Mutant by mutant: a designed binder for ribosome hibernation promoting factor

Our target was ribosome hibernation promoting factor from a planctomycete, possibly one domain of it.

Target sequence: MRVDVVGFKLEVTDAIRAHAETKAGKLPKFFDGTQQVTFRLTALGPGHGGFEVEVVVDVEKHDDFVAKATGDDLYLTIDSAVHKVTRQLTTFKEKLKQSGHHPR

Starting binder: SEEEKIMKAIKRVAKKLVKQYKKEIKEASSEEELEDLLDDIVREIAQILRKQGLYPNPAEDEQAKELPEIDFDDIFELLKKAVKEFKQ

Computed backbone of the complex, before any changes:
Amino acid sequence: MRVDVVGFKLEVTDAIRAHAETKAGKLPKFFDGTQQVTFRLTALGPGHGGFEVEVVVDVEKHDDFVAKATGDDLYLTIDSAVHKVTRQLTTFKEKLKQSGHHPR
Amino acid sequence: SEEEKIMKAIKRVAKKLVKQYKKEIKEASSEEELEDLLDDIVREIAQILRKQGLYPNPAEDEQAKELPEIDFDDIFELLKKAVKEFKQ
């Protein structure tokens, strides 16, 4: 599984990258078809006081899963976005069980 | 310990915010809607604790490397317990 961290109007430090990689590393445990995770980190600019985090999860044989979160704390916003995309993966996995298909 | 102090603060703030968001919690029409609301509440809990000096901001605080092992998922689970108790 590959993890990419891309910053827009902010510098992606080693600490930010390590945090994102740690949180992404949990995703294959929820869905083993996970191939790549991309974090898009955007500083919202002066006067808005926040960050937007988009997490894109590339899953084998399926369209990407995408979740977004916003917040004043970049690290907590990363956590929130990962938690949201995890719910999407879990919901998709449950739908496949009901249809008689079982993702790997 | 410092972790126990932070855990107690999380529980206190979580119960307060559950009361504050009582209407929104009751009006959530699905488990997914509720969990999205709870994600937002977890971020608010962390921000409140930071103002009290109990939860450093890694982006702005060099002491972030010494953070307790309490993370977003731990706060979320404590909040879920508070919501469950509230609905009983």

Both the structures and the binding outcomes here were computed, not measured: a structure prediction model proposed each complex, and how it rated the interface decided each call.

The first mutant put leucine in place of Tyr55 and proline in place of Phe72. Taken together, the two mutations appeared to disfavor binding strongly, as predicted, so the starting design stayed the best design so far. Tyr55, in a binder loop, had packed against the target's Leu76. Phe72, in the binder's third helix, had sat against Asp79, Ser80 and His83 of the target. The mutant had no reliable placement on the target. Proline fits poorly inside a helix, which probably contributed, though the pair can't be separated.

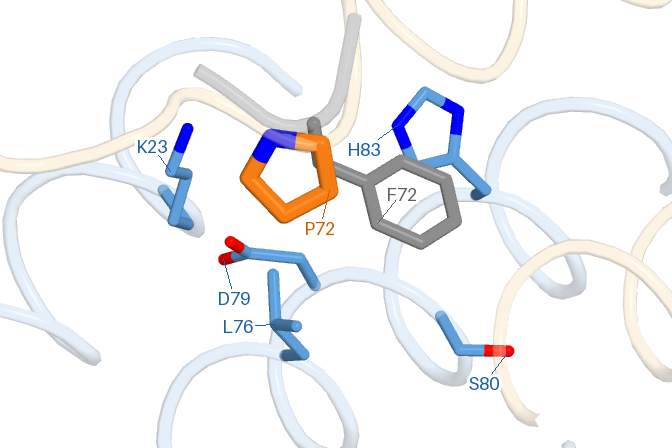
Proline in place of Phe72, with the old side chain gray, the new one orange and target residues Lys23, Leu76, Asp79, Ser80 and His83 blue. Throughout, dashed lines are the polar contacts of just the one model drawn; a bond that most other predictions lack is treated as absent in the text.

Next came serine in place of Asp39 and isoleucine in place of Phe76. Predicted binding strength for this double mutant seemed lower than for the best design so far, which was kept. Asp39, in the binder's second helix, had hydrogen bonded to the target's His83 and formed a salt bridge with its Arg87. Phe76, in the third helix, had packed on the same His83. No dependable pose came back. Serine has no charge to offer Arg87, a likely part of the loss.

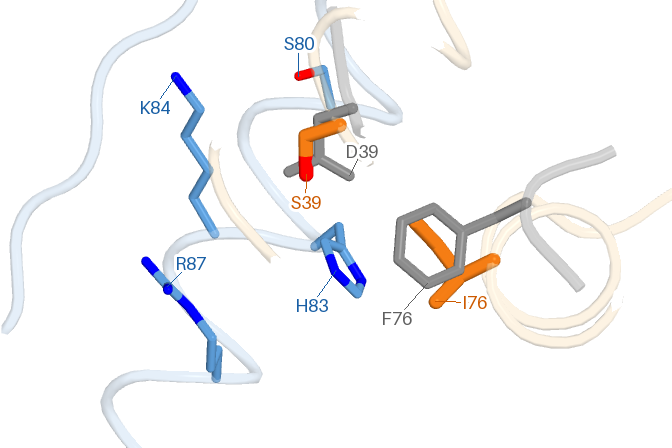
Serine in place of Asp39 and isoleucine in place of Phe76, near target residues Ser80, His83, Lys84 and Arg87.

The third mutant carried glutamate in place of Asp39 and valine in place of Tyr55. Flag on this pair: a possible loss of predicted affinity, and the starting design was kept again. Glutamate preserved the negative charge that had faced Arg87, whereas valine took away the aromatic ring that had rested on Leu76. The predicted pose was too uncertain to read new contacts. The smaller side chain at 55 may have cost more, but this mutant couldn't prove it.

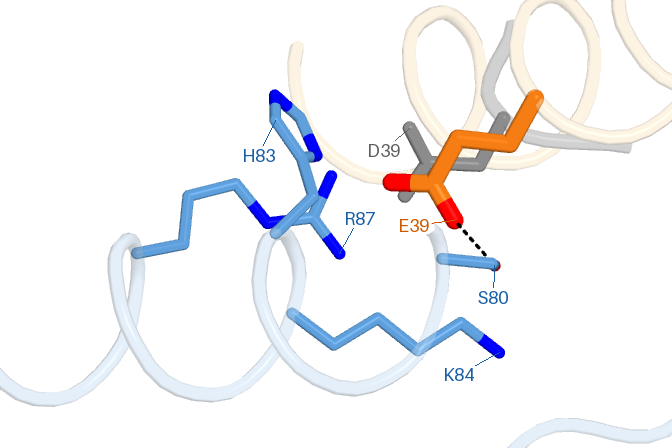
Glutamate in place of Asp39, near target residues Ser80, His83, Lys84 and Arg87.

Then we looked at arginine in place of Pro58 and tryptophan in place of Asp71. As a pair, these appeared to disfavor binding in the prediction, and neither was carried forward. Pro58, in a loop, had packed on the target's Tyr75, and Asp71, in another loop, had paired with its Lys23. The mutant's position on the target was unclear. Tryptophan can't replace an acid's charge opposite a lysine, which may explain part of the drop.

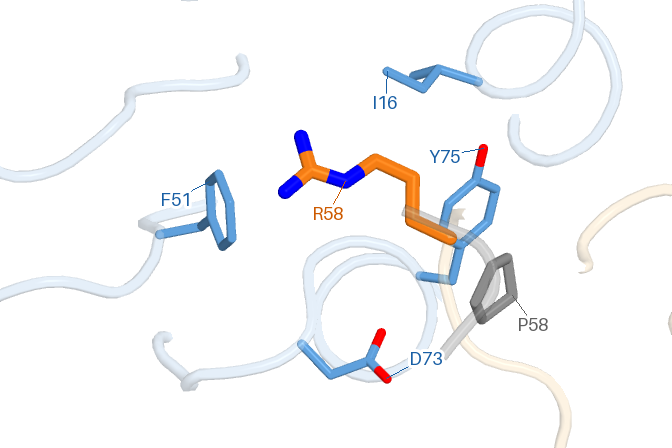
Arginine in place of Pro58, near target residues Ile16, Phe51, Asp73 and Tyr75.

The next mutant had arginine in place of both Glu35 and Asp39. Its predicted binding strength seemed far lower than that of the best design so far, still the starting one. Both acids sit on the second helix, and both had formed salt bridges with the target's Arg87; Asp39 had also hydrogen bonded to His83. With arginine there, no trustworthy interface emerged. The likely reason is simple: positive charge was set against positive charge.

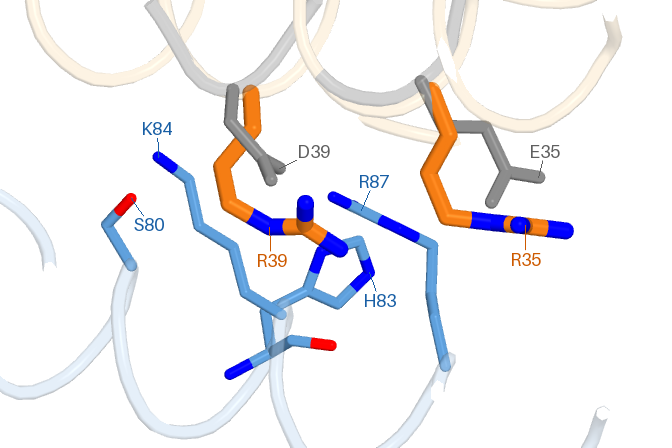
Arginine in place of Glu35 and Asp39, laid onto the earlier design's pose, near target residues Ser80, His83, Lys84 and Arg87.

A single mutation followed: lysine in place of Gln47. Flag on this one: a possible gain in predicted affinity, and it became the best design so far. Gln47, on the second helix, had made only slight contact with the target's Asp72. Lys47 formed a salt bridge with Asp72 and also lay against Leu76. Elsewhere, Arg43 of the binder lost its hydrogen bond to Ser80. Matching an acid with a positive charge probably outweighed that.

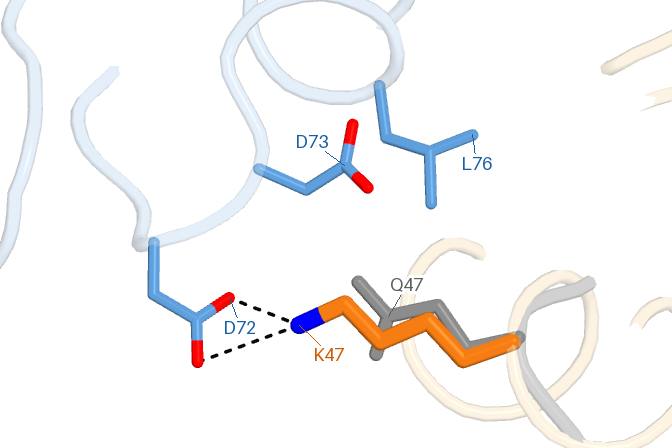
Lysine in place of Gln47, with the old binder laid onto the new pose, near target residues Asp72, Asp73 and Leu76.

With Lys47 in place, the next mutant put asparagine in place of Glu32. Taken on its own, this mutation appeared to be binding-neutral in the prediction, about level with the best design so far, and it was not kept. Glu32, on the second helix, had no lasting contact with the target. Asn32 gained a hydrogen bond to Arg87. That residue already had acidic partners on the binder, so one more polar contact may have added little.

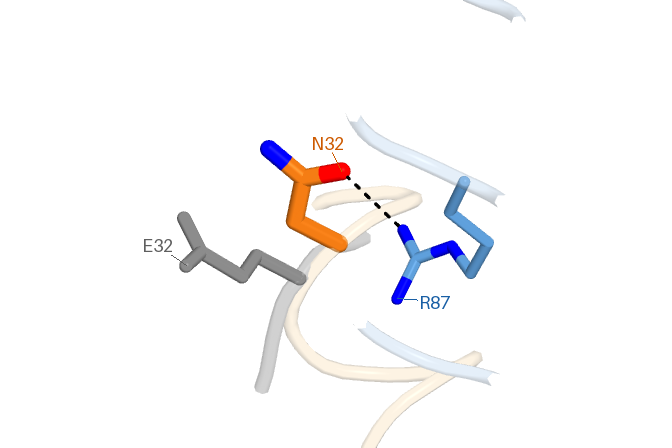
Asparagine in place of Glu32, near target residue Arg87.

We then saw histidine in place of Lys47 together with proline in place of Asp73 of the binder. Predicted binding strength seemed level with the best design so far, which kept Lys47. His47 still packed on Leu76 but lost the salt bridge with the target's Asp72. Pro73, on the third helix, touched His83 as lightly as before. Several second-helix contacts disappeared, while Tyr55 gained a hydrogen bond to Asp79 and Glu69 a salt bridge with Lys26. Those gains may have offset the losses.

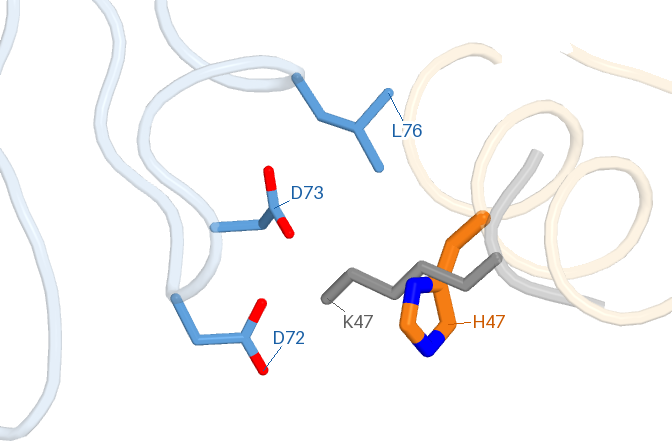
Histidine in place of Lys47, near target residues Asp72, Asp73 and Leu76.

The next pair was lysine in place of Arg43 and serine in place of Phe72. Flag on this mutant: a possible large loss of predicted affinity, so neither mutation was kept. Arg43, on the second helix, had hydrogen bonded to the backbone of the target's Thr70 and packed on Leu76 and Ser80. Phe72 had covered Asp79, Ser80 and His83. No firm pose was found. Serine is small and polar, a poor stand-in for phenylalanine's broad surface, but lysine's share is unknown.

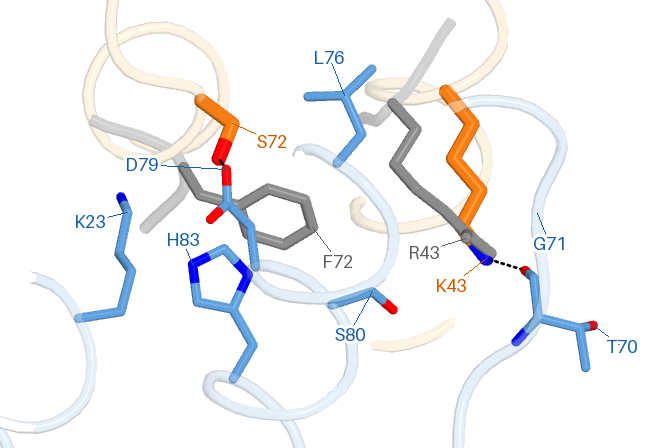
Lysine in place of Arg43 and serine in place of Phe72, near target residues Lys23, Thr70, Gly71, Leu76, Asp79, Ser80 and His83.

After that came arginine in place of Phe72 and alanine in place of Phe76. Together they appeared to disfavor binding strongly, again as predicted, and the best design so far was unchanged. Both phenylalanines lie on the third helix, and both had packed against His83. The mutant could not be placed with any confidence. Losing two aromatic rings from one face of the helix is the likeliest cause.

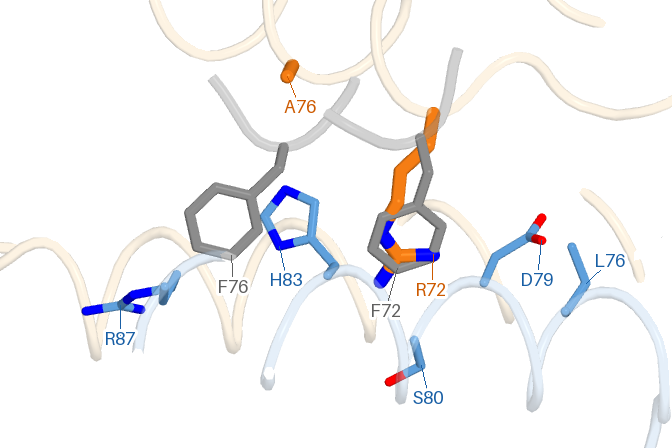
Arginine in place of Phe72 and alanine in place of Phe76, near target residues Leu76, Asp79, Ser80, His83 and Arg87.

The next mutant tested isoleucine in place of Phe76 alone. Its predicted binding strength seemed lower than that of the best design so far, and phenylalanine stayed. Here the pose was readable: Ile76 still packed on His83. Around it, though, Glu35 lost its salt bridge with Arg87, and Asp39 exchanged its hydrogen bond to His83 for one to Ser80. An aromatic ring probably suits His83 better than an aliphatic side chain.

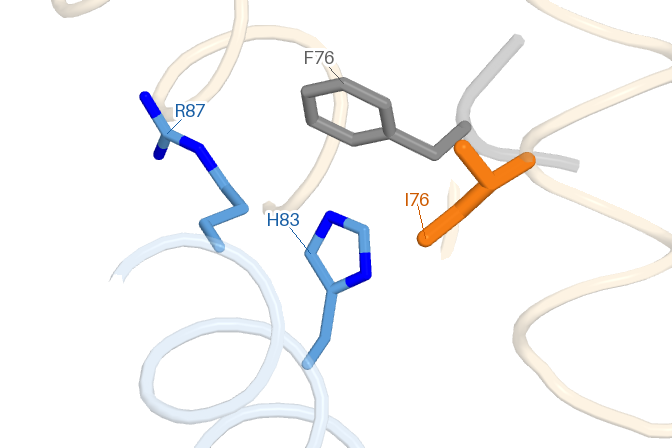
Isoleucine in place of Phe76, near target residues His83 and Arg87.

Next were aspartate in place of Ala59 and glutamine in place of Glu62. Flag on this pair: a possible no-op for predicted affinity, and neither was carried forward. Ala59, in a loop, had packed on the target's Tyr75; Asp59 kept that contact and added a hydrogen bond. Position 62, also in a loop, had no steady contact before or after. One extra polar contact there seemingly made little difference.

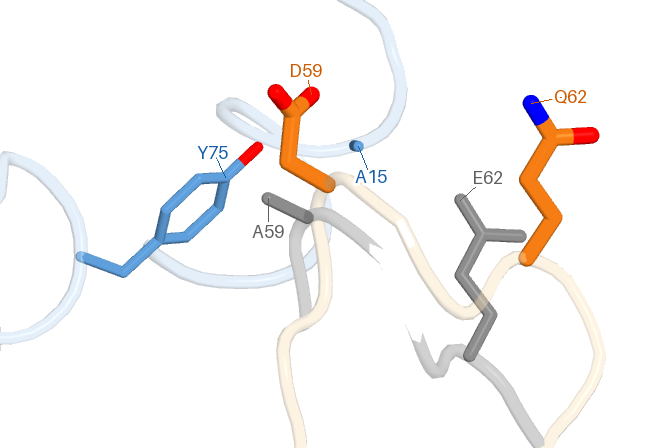
Aspartate in place of Ala59 and glutamine in place of Glu62, near target residues Ala15 and Tyr75.

Then came asparagine in place of Arg43 and histidine in place of Arg50. Jointly they appeared to be binding-neutral by prediction, and both arginines stayed. Asn43 lost the hydrogen bond to Thr70's backbone and kept only a faint touch on Leu76. His50, on the same second helix, gave up a salt bridge with the target's Asp73. Some contacts appeared elsewhere, including Phe72 on Leu76, and others vanished. The contacts don't explain why the result held level.

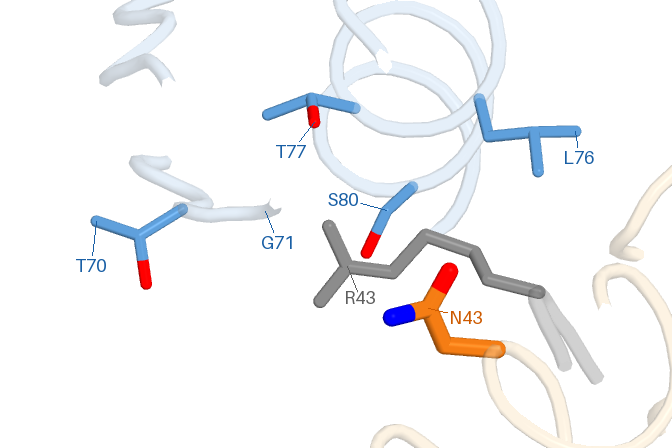
Asparagine in place of Arg43, near target residues Thr70, Gly71, Leu76, Thr77 and Ser80.

The following mutant had alanine in place of Glu35 and glutamate in place of Asp39. Predicted binding strength seemed higher than for the best design so far, so both mutations were carried forward. Ala35 still packed on Arg87 but gave up its salt bridge. Glu39 kept the hydrogen bond to His83, packed on it, and formed salt bridges with Lys84 and Arg87. Glutamate's longer acidic side chain may reach these positive residues better, though the two mutations were not separated.

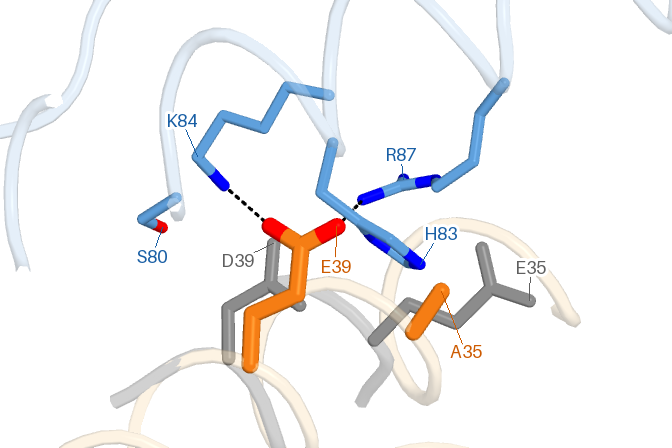
Glutamate in place of Asp39 and alanine in place of Glu35, near target residues Ser80, His83, Lys84 and Arg87.

On that background, we had phenylalanine in place of Pro58 and tyrosine in place of Asp71. Flag on this mutant: a possible large loss of predicted affinity, and it was dropped. Pro58 had packed on Tyr75, while Asp71 now paired with the target's Lys26. No convincing pose remained. Tyrosine lacks the acid's charge, a plausible part of the loss; the effect of the larger side chain at 58 can't be isolated.

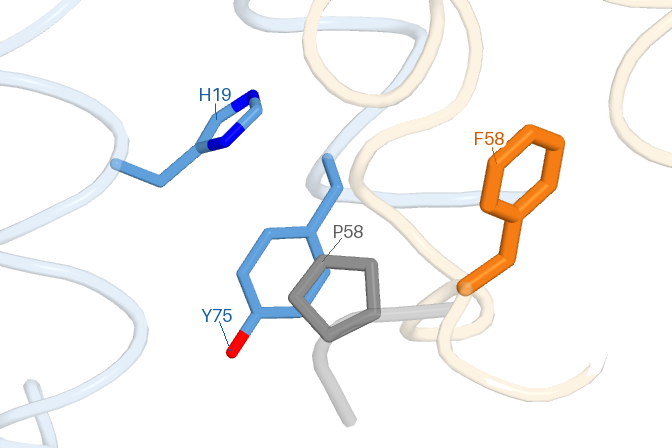
Phenylalanine in place of Pro58, laid onto the earlier design's pose, near target residues His19 and Tyr75.

The next mutant put glutamine in place of Arg43 and tyrosine in place of Phe76. The pair appeared to favor binding in the prediction, and both became part of the best design so far. Gln43 kept the hydrogen bond to Thr70's backbone and the packing on Leu76 and Ser80, losing only a hydrogen bond to Thr77. Tyr76 still packed on His83. The listed contacts don't account for the gain, though both replacements preserved the main ones.

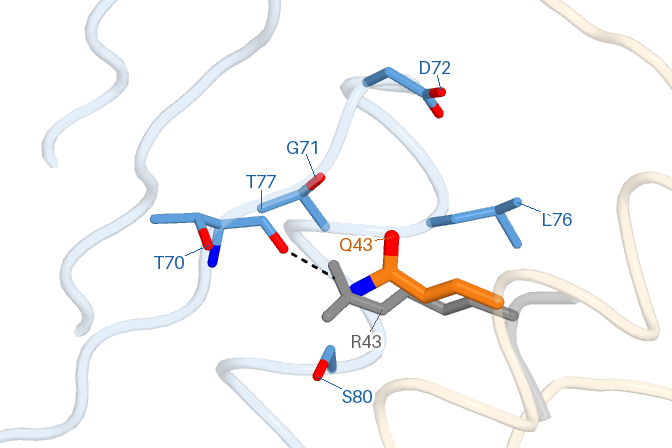
Glutamine in place of Arg43, near target residues Thr70, Gly71, Asp72, Leu76, Thr77 and Ser80.

Then came tyrosine in place of Glu39 and glutamate in place of Tyr76. Predicted binding strength seemed far lower than for the best design so far, which stood. Glu39 had been paired with Lys84 and Arg87 and in contact with His83, where Tyr76 also packed. The mutant showed no dependable interface. It removed the acid from one position and the aromatic ring from the other, and either could have hurt.

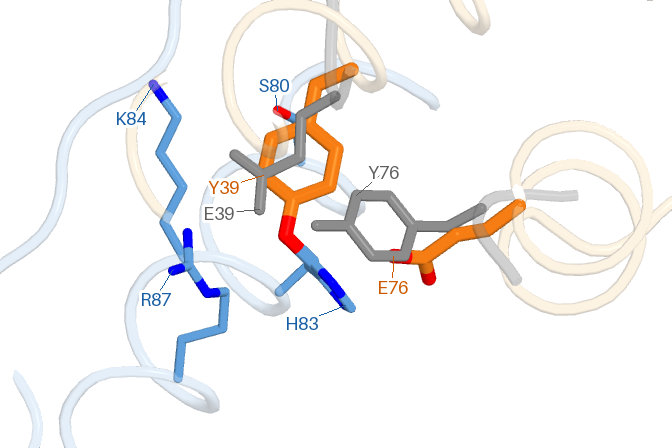
Tyrosine in place of Glu39 and glutamate in place of Tyr76, near target residues Ser80, His83, Lys84 and Arg87.

That left the mutant with Gln43 and Tyr76 as the best overall, predicted to be far better than the start. It also carried Ala35, Glu39 and Lys47.

Best design: SEEEKIMKAIKRVAKKLVKQYKKEIKEASSEEELADLLEDIVQEIAKILRKQGLYPNPAEDEQAKELPEIDFDDIYELLKKAVKEFKQ

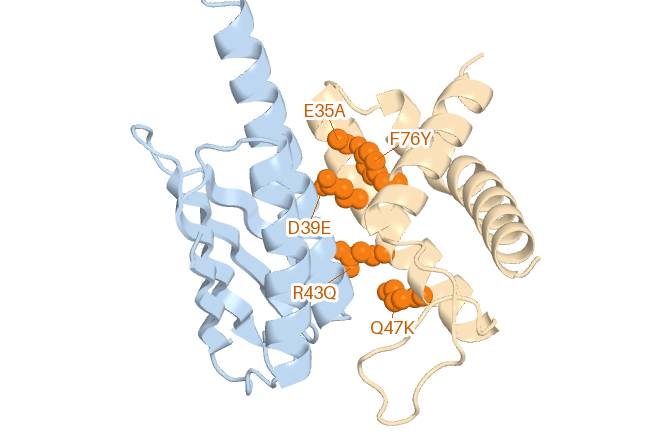
The whole final complex, with the target pale blue, the binder pale orange and the side chains that differ from the start shown as orange spheres.

So what does this target want from a binder? The predictions favor a second helix that matches charges along its length. Near the target's Lys84 and Arg87, they favor acid at 39, preferably glutamate, although its gain came alongside Ala35. Asp36 pairs with the same two residues but was never varied. Arginine at both 35 and 39 is best avoided.

Farther along that helix, lysine at 47 has the clearest support, because it was tested alone: it pairs with Asp72 and covers Leu76. Histidine there held level, but only with a second mutation. At 43, glutamine looks suitable, with asparagine tolerated in its pair. Arg50 pairs with Asp73, yet histidine there was also tolerated in that pair.

On the third helix, the predictions favor aromatic side chains against His83. Isoleucine at 76 lost ground on its own, while tyrosine came with a gain shared with Gln43. Phe72 should probably stay: proline, serine and arginine each appeared in much weaker mutants, always with a partner mutation.

In the loops, the safer choices are Tyr55 against Leu76, Pro58 against Tyr75, and an acid at 71 facing Lys23 or Lys26. Every replacement tried at these three came in a weaker pair, so the individual costs remain uncertain. Whether any of these designs truly binds is still unknown.